# A nanobody against the helix and strand face of a Bacillaceae recombinase

The binder covered one side of a recombinase family protein from Bacillaceae, in a sequence that may represent a single domain. The surface comprised a largely polar helix, a hydrophobic loop leading into a strand, charged residues where loop and strand meet, and the nearby N-terminus.

Target sequence: MLEQLKTAVGYVRFASLEDGGLQRSNAIVNYCTNKGILVEKILDDRESGYSPLVTRNGGCKLIDYVDSGEIDYIILSYLHELSRDNEELYHFLKLLKEKGIELIVLSSINIERSYFENLFKDFADRDFQLPRLERGYLYE

Starting nanobody: QVQLVESGGGLVQPGRSLRLSCAASGYTVSKYVNAWYRQAPGKQRELVASIFRSGDTNYADSVKGRFTISRDNGKNTVYLQMNSLKPEDTAVYYCNVQGVNYWGQGTQVTVSS

Modelled complex:
Amino acid sequence: MLEQLKTAVGYVRFASLEDGGLQRSNAIVNYCTNKGILVEKILDDRESGYSPLVTRNGGCKLIDYVDSGEIDYIILSYLHELSRDNEELYHFLKLLKEKGIELIVLSSINIERSYFENLFKDFADRDFQLPRLERGYLYE
Amino acid sequence: QVQLVESGGGLVQPGRSLRLSCAASGYTVSKYVNAWYRQAPGKQRELVASIFRSGDTNYADSVKGRFTISRDNGKNTVYLQMNSLKPEDTAVYYCNVQGVNYWGQGTQVTVSS
């Protein structure tokens, strides 16, 4: 009965103690349940969004998943959980496009194409993965 | 065909324990993400615990440290060990597997003096 499902990895970064961190992890599981997506793992870190992703315990594992190319989606509650470093974000979105991995973000606040065009205005190559925004899984 | 049968609910006093079982057929529990949800009267169904293909687990804040999700691959069964039960845990408990839109009848857990 169960067919080959598309697969995802979730990622959550805890900036402070509050219920929102657990809510964000649960939102990812609920989203995947509703969409018939198999969430392989939810990775997490307790680090600044300015720390390099590769140096984070969860972040380095996330990069390993991307490099393998064996997943279909990365799912975040908020884009800034991934990185607050514009250069890192730019290169990560390009890598996702190279690997055919779609980025899904459950919060849609201030994430439009024009936002990314402005954010990356100093980079010559604009061929990067535009995230897919999915409302209704977080309170904002 | 996927079938999920919940059992092990009952009426218990606060502080006691119960173990819920979800007997699965039509799929291999270790190849998918399995979860327990609960629904109390007048409330929305909420995620309680998940067990991922890797064996990693995730819990709702309200049950973390008290509940343990596990599986027995030989019996193709998922469990929820519920310790230190509180009246707030009173609900119908449902098991679920990702990729299947199926919700059985569930099993009632009532925690009351």

All structures and effects on binding described here came from computer prediction, not from laboratory measurement. Residues are numbered sequentially along each chain, without an antibody numbering scheme. Each design was compared with the best up to that point, called the working design.

## CDR1 against the loop and N-terminus

The first mutation was V33->L in CDR1, where the binder's valine packed against L38 and V39 of the target loop. Predicted affinity for the variant went down. The leucine design had no reliable docked position, which suggested that a longer side chain fitted poorly against the loop.

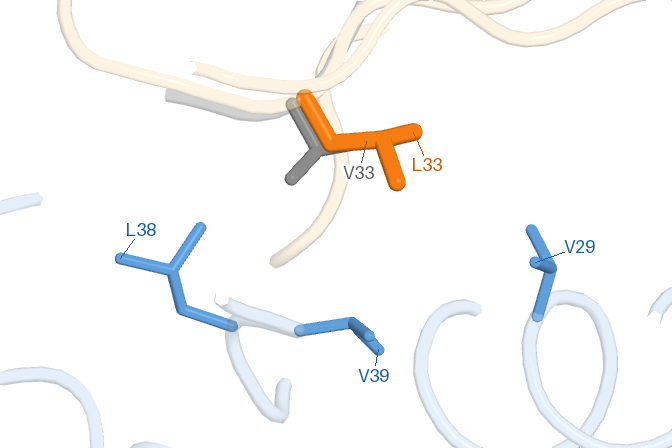
V33->L near target V29, L38 and V39, with the old side chain gray, the new one orange and target residues blue. Throughout, dashed lines are the polar contacts of just the one model drawn; the text follows the consensus of the predictions, so the two can differ.

G26->W changed a CDR1 glycine that had no consistent contact with the target. Introducing it gave looser binding in the model. The complex became uncertain, and no lost contact explained why. Tryptophan may have been too bulky, or the loop may have needed glycine's backbone freedom.

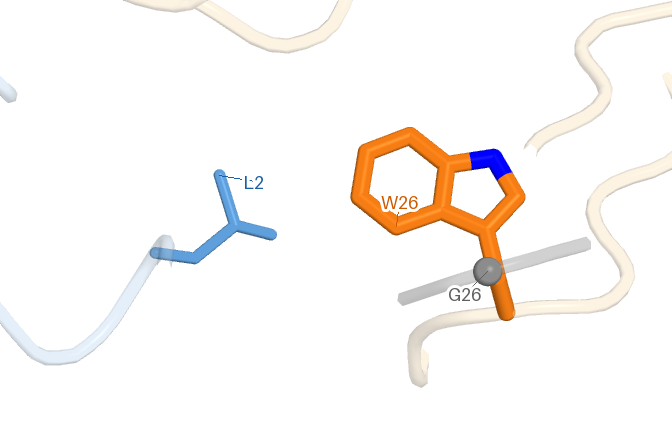
G26->W, shown with target L2.

V33->F put an aromatic ring in place of the binder valine lying against target L38 and V39. The predicted outcome for engagement of the target was a loss. As with leucine, no convincing complex emerged. Both replacements were hydrophobic and larger, so the likely limit was space.

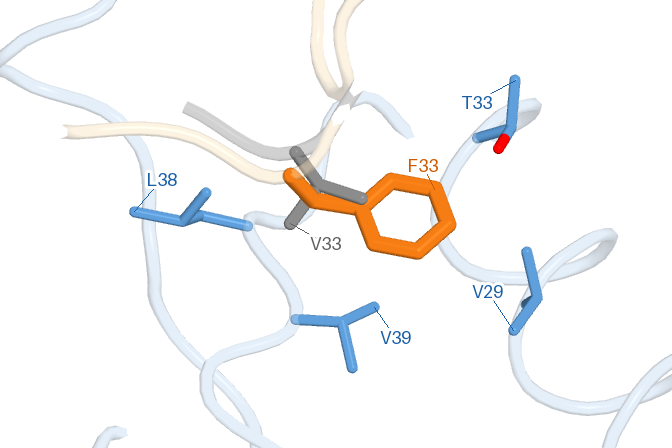
V33->F among target V29, T33, L38 and V39.

## CDR2 along the helix and strand

S50->Q lengthened a CDR2 serine that only grazed V29 on the target helix. With it, the binder appeared in the model to bind less tightly. Its placement was no longer dependable, perhaps because glutamine needed more room than this gap offered.

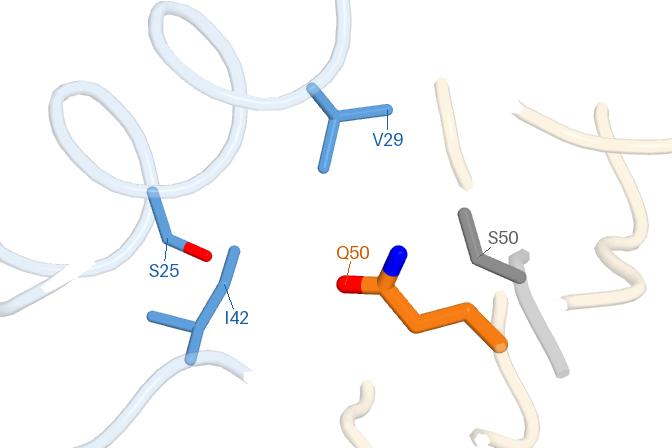
S50->Q with target S25, V29 and I42.

S54->I replaced a CDR2 serine in faint contact with target K41. Predicted affinity fell. The variant could not be placed with confidence. A branched hydrocarbon may have suited this charged edge poorly, although the contacts did not establish a cause.

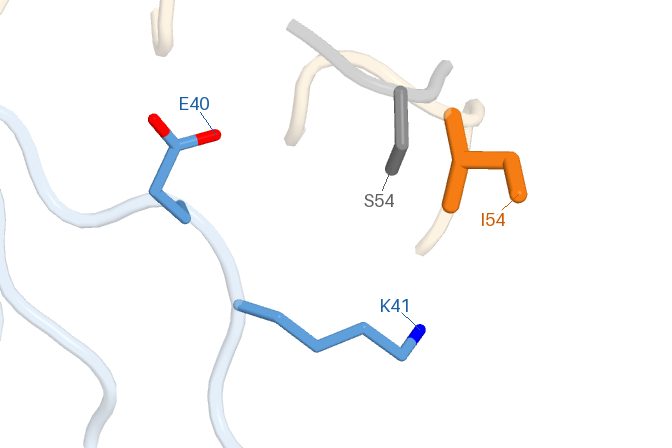
S54->I beside target E40 and K41.

R53->V changed the CDR2 arginine that formed a salt bridge with target E40. The model gave looser binding. No trustworthy arrangement remained, and since valine has neither arginine's charge nor its reach, loss of the bridge was the likely reason.

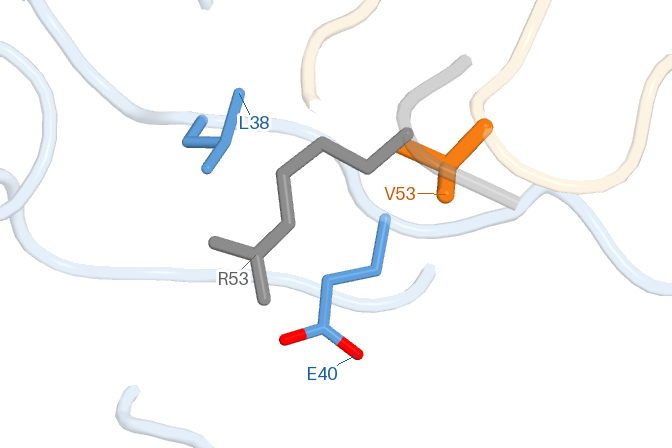
R53->V with target L38 and E40.

D56->P replaced the CDR2 aspartate that formed the neighboring salt bridge, with target K41. The computed effect on engagement was a loss. Docking was again uncertain. Proline both removes the charge and restricts the backbone, and either could have been responsible. The starting sequence remained the working design.

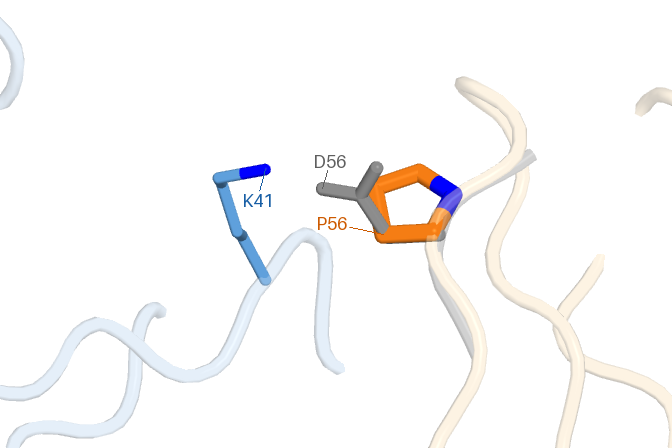
D56->P beside target K41, with the variant laid onto the earlier design's pose.

## The N-terminal patch and the middle of the face

V100->G removed a CDR3 side chain that packed against L2 at the target's N-terminus. With it, the binder appeared to bind far more tightly in the prediction, and this became the working design. The glycine only brushed target L2 and G36, while binder Y102 now packed against L2 and binder N58 lost its hydrogen bond to target N26. A smaller, more flexible residue plausibly let CDR3 settle better against the target.

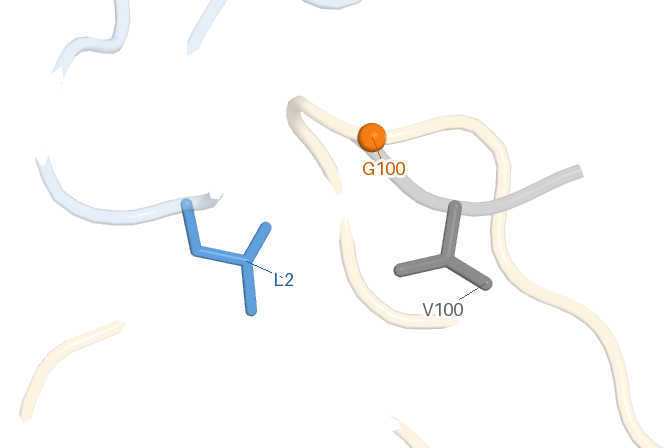
V100->G next to target L2.

Y32->V shortened a CDR1 tyrosine that, in the new working design, packed against target L2, L5 and L38 and hydrogen-bonded to the backbone of L2. Predicted affinity dropped sharply. The valine design had no well-defined complex. It kept hydrophobic character, but probably lacked the reach and broad ring needed to span those leucines.

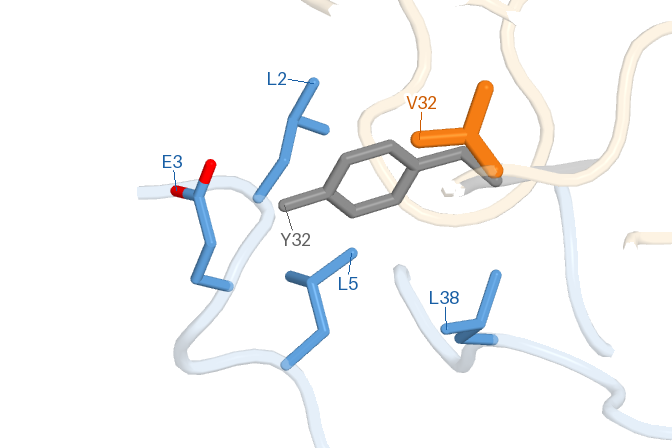
Y32->V with target L2, E3, L5 and L38.

S50->G removed the side chain of the binder serine that grazed target V29. Modelled binding was looser. Glycine made no lasting contact, and the return of the hydrogen bond from binder N58 to target N26 did not compensate. With both a larger and a smaller residue disfavored, serine may have filled a small space or steadied the binder's own structure.

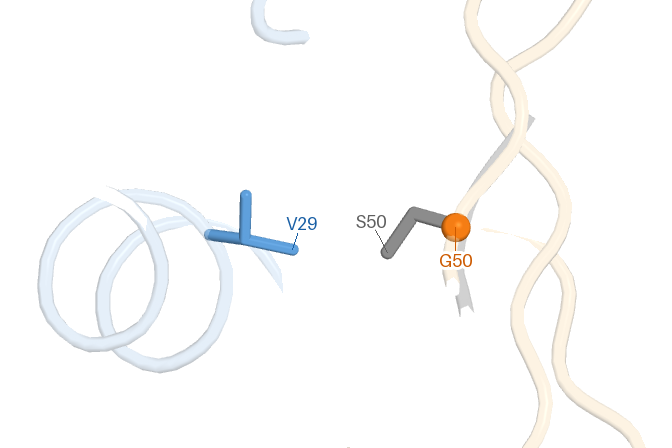
S50->G beside target V29.

G99->L added a side chain to a CDR3 glycine that lay lightly against target L2, L5, G36 and I37. The predicted outcome was an improvement, and the mutation joined V100->G in the working design. The leucine packed against target L2 and L5, while binder Y102 lost its packing on L2. Covering those hydrophobic side chains was a plausible benefit in this background.

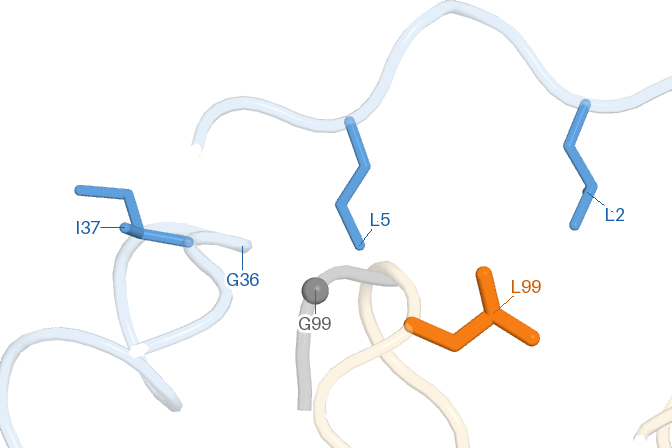
G99->L among target L2, L5, G36 and I37.

## The helix face and its surroundings

N58->L replaced a CDR2 asparagine that by then made only glancing contact with target S25, N26, V29 and I42. The binder appeared to hold the target more tightly in the model, and the mutation was carried forward. Leucine packed against L22, S25 and N26 on the target helix. The asparagine's hydrogen bond had come and gone between designs, so a similarly sized nonpolar residue that reached L22 probably made better use of the position.

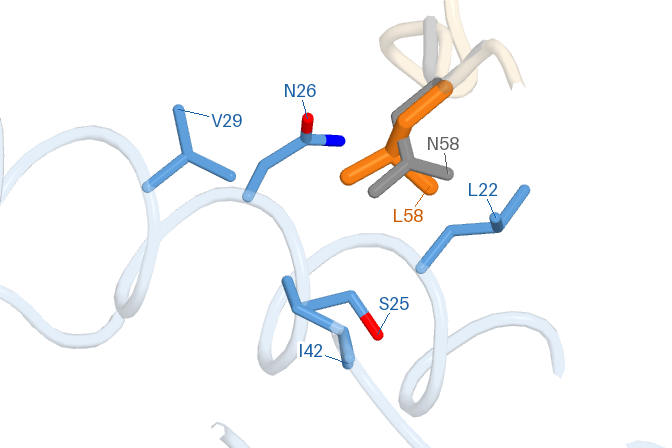
N58->L with target L22, S25, N26, V29 and I42.

L99->G reverted the CDR3 leucine, which had no consistent target contact once N58->L was present. Predicted affinity stayed about the same, and the working design kept leucine. The glycine brushed target L2, L5 and G36. Binder Y27, Y32 and Y102 gained packing on target L2, while binder Q98 lost its packing on target L38. The patch could apparently be covered in different ways, so leucine's earlier advantage seemed to depend on the background.

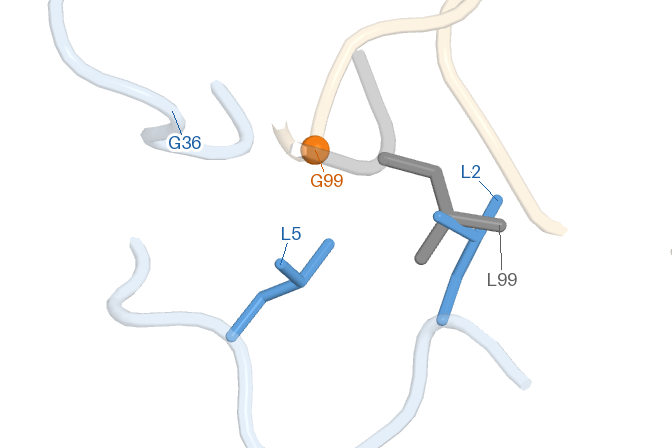
L99->G near target L2, L5 and G36.

S50->F placed a ring at the binder serine that still just touched target V29. Introducing it gave much looser predicted binding. No reliable complex was found, most likely because of crowding against the helix. Together with the glutamine and glycine designs, this pointed to a position suited to a small side chain.

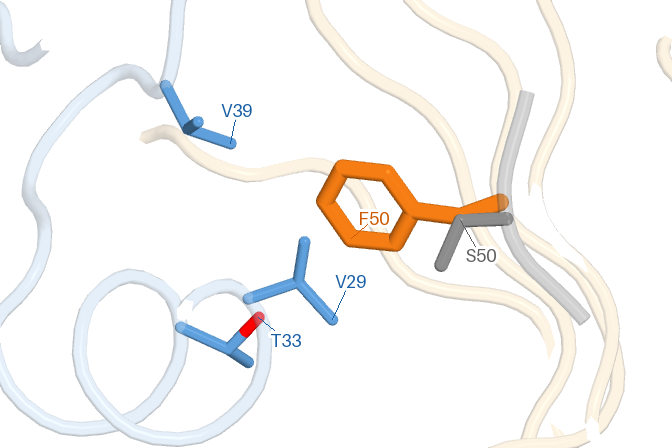
S50->F with target V29, T33 and V39.

Y59->L changed a CDR2 residue whose backbone hydrogen-bonded to target N26. The computed outcome was essentially no change, and the mutation was not kept. Leucine made the same bond, as would be expected for a contact that does not use the side chain.

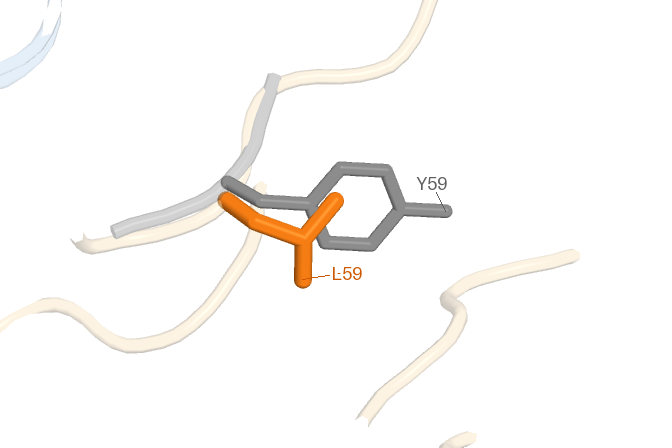
Y59->L, with no target residue close enough to be drawn.

S54->D introduced a negative charge at a binder serine that now had no regular target contact. The binder appeared to bind about as tightly in the model, and serine was retained. The aspartate formed a salt bridge with target K41. That lysine was already paired with binder D56, and exposed ion pairs compete with water, which may explain why the new bridge added little.

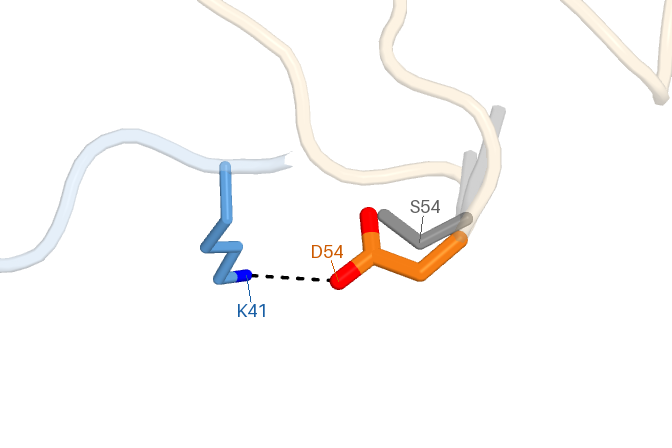
S54->D beside target K41.

G100->I put a branched side chain on the CDR3 glycine that lay just in touch with target G36. Predicted affinity went down steeply. The binder had no dependable position on the target. Isoleucine, like the original valine, branches next to the backbone, so both may have crowded the target or prevented a loop shape that glycine allowed.

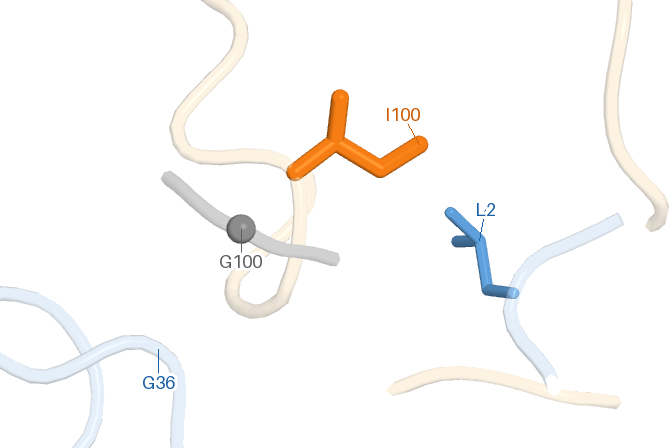
G100->I with target L2 and G36.

Y32->S replaced the CDR1 tyrosine, now packed against target L5 and L38, with a small polar residue. Modelled binding was much looser. Serine scarcely reached L38, and contacts shifted across the interface. Binder R53 gained packing on target L38, and binder Q98 gained packing on target T33 and a hydrogen bond to the backbone of target I37. Binder V33 lost its packing on L38, while binder Y37 and Y59 lost their hydrogen bonds to target T33 and N26, respectively. As with valine, the missing ring was the likely cause.

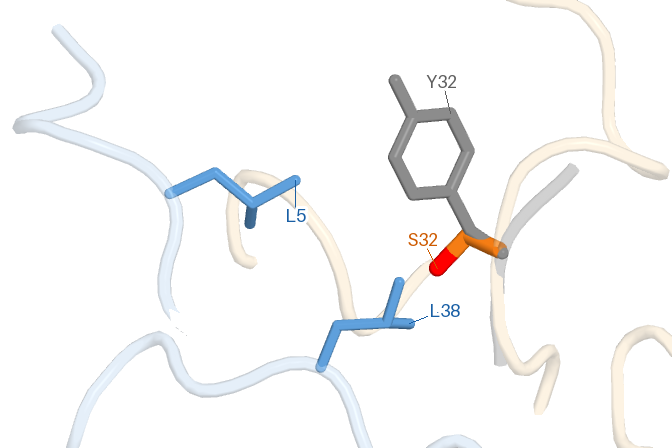
Y32->S with target L5 and L38.

## The resulting complex

The best design overall combined N58->L, G99->L and V100->G. It was predicted to bind far better than the starting nanobody, with a confidently modelled interface.

Final nanobody: QVQLVESGGGLVQPGRSLRLSCAASGYTVSKYVNAWYRQAPGKQRELVASIFRSGDTLYADSVKGRFTISRDNGKNTVYLQMNSLKPEDTAVYYCNVQLGNYWGQGTQVTVSS

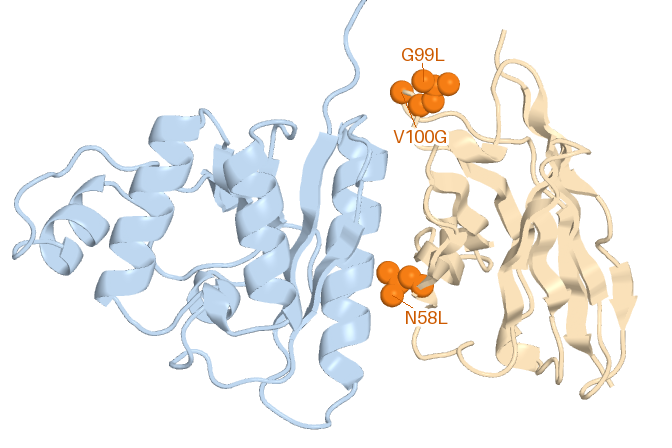
The whole final complex, with the target pale blue, the binder pale orange and side chains that differ from the start as orange spheres.

## What the target wanted from a binder

At the hydrophobic loop, the predictions favored a large aromatic at binder position 32, covering target L5 and L38, and a compact valine at binder position 33, against target L38 and V39. At the charged edge, they favored keeping binder R53 opposite target E40 and binder D56 opposite target K41. Along the helix, they favored serine at binder position 50 and leucine at 58, the latter reaching target L22. In CDR3, glycine at 100 gave the largest predicted gain, while position 99 accepted either leucine or glycine in the final background.

Several other binder residues carried the modelled interface but were never varied. Y37 hydrogen-bonded to target N30 and T33, and Q98 to target T33 and the backbone of V29 and V39. L47 packed against target N26 and V29, F52 against V29, V39 and I42, and W103 against T33. Binder D61 packed on target L22 but lay near the like charge of target D19, a possible liability that went untested.

The predictions argued against enlarging binder positions 26, 33, 50 or 100, shrinking Y32, stripping S50 to glycine, placing isoleucine at 54, or giving up either original salt bridge. Overall, they favored side chains sized to the available space, with hydrophobic residues over the target's leucines and complementary charges at its edge.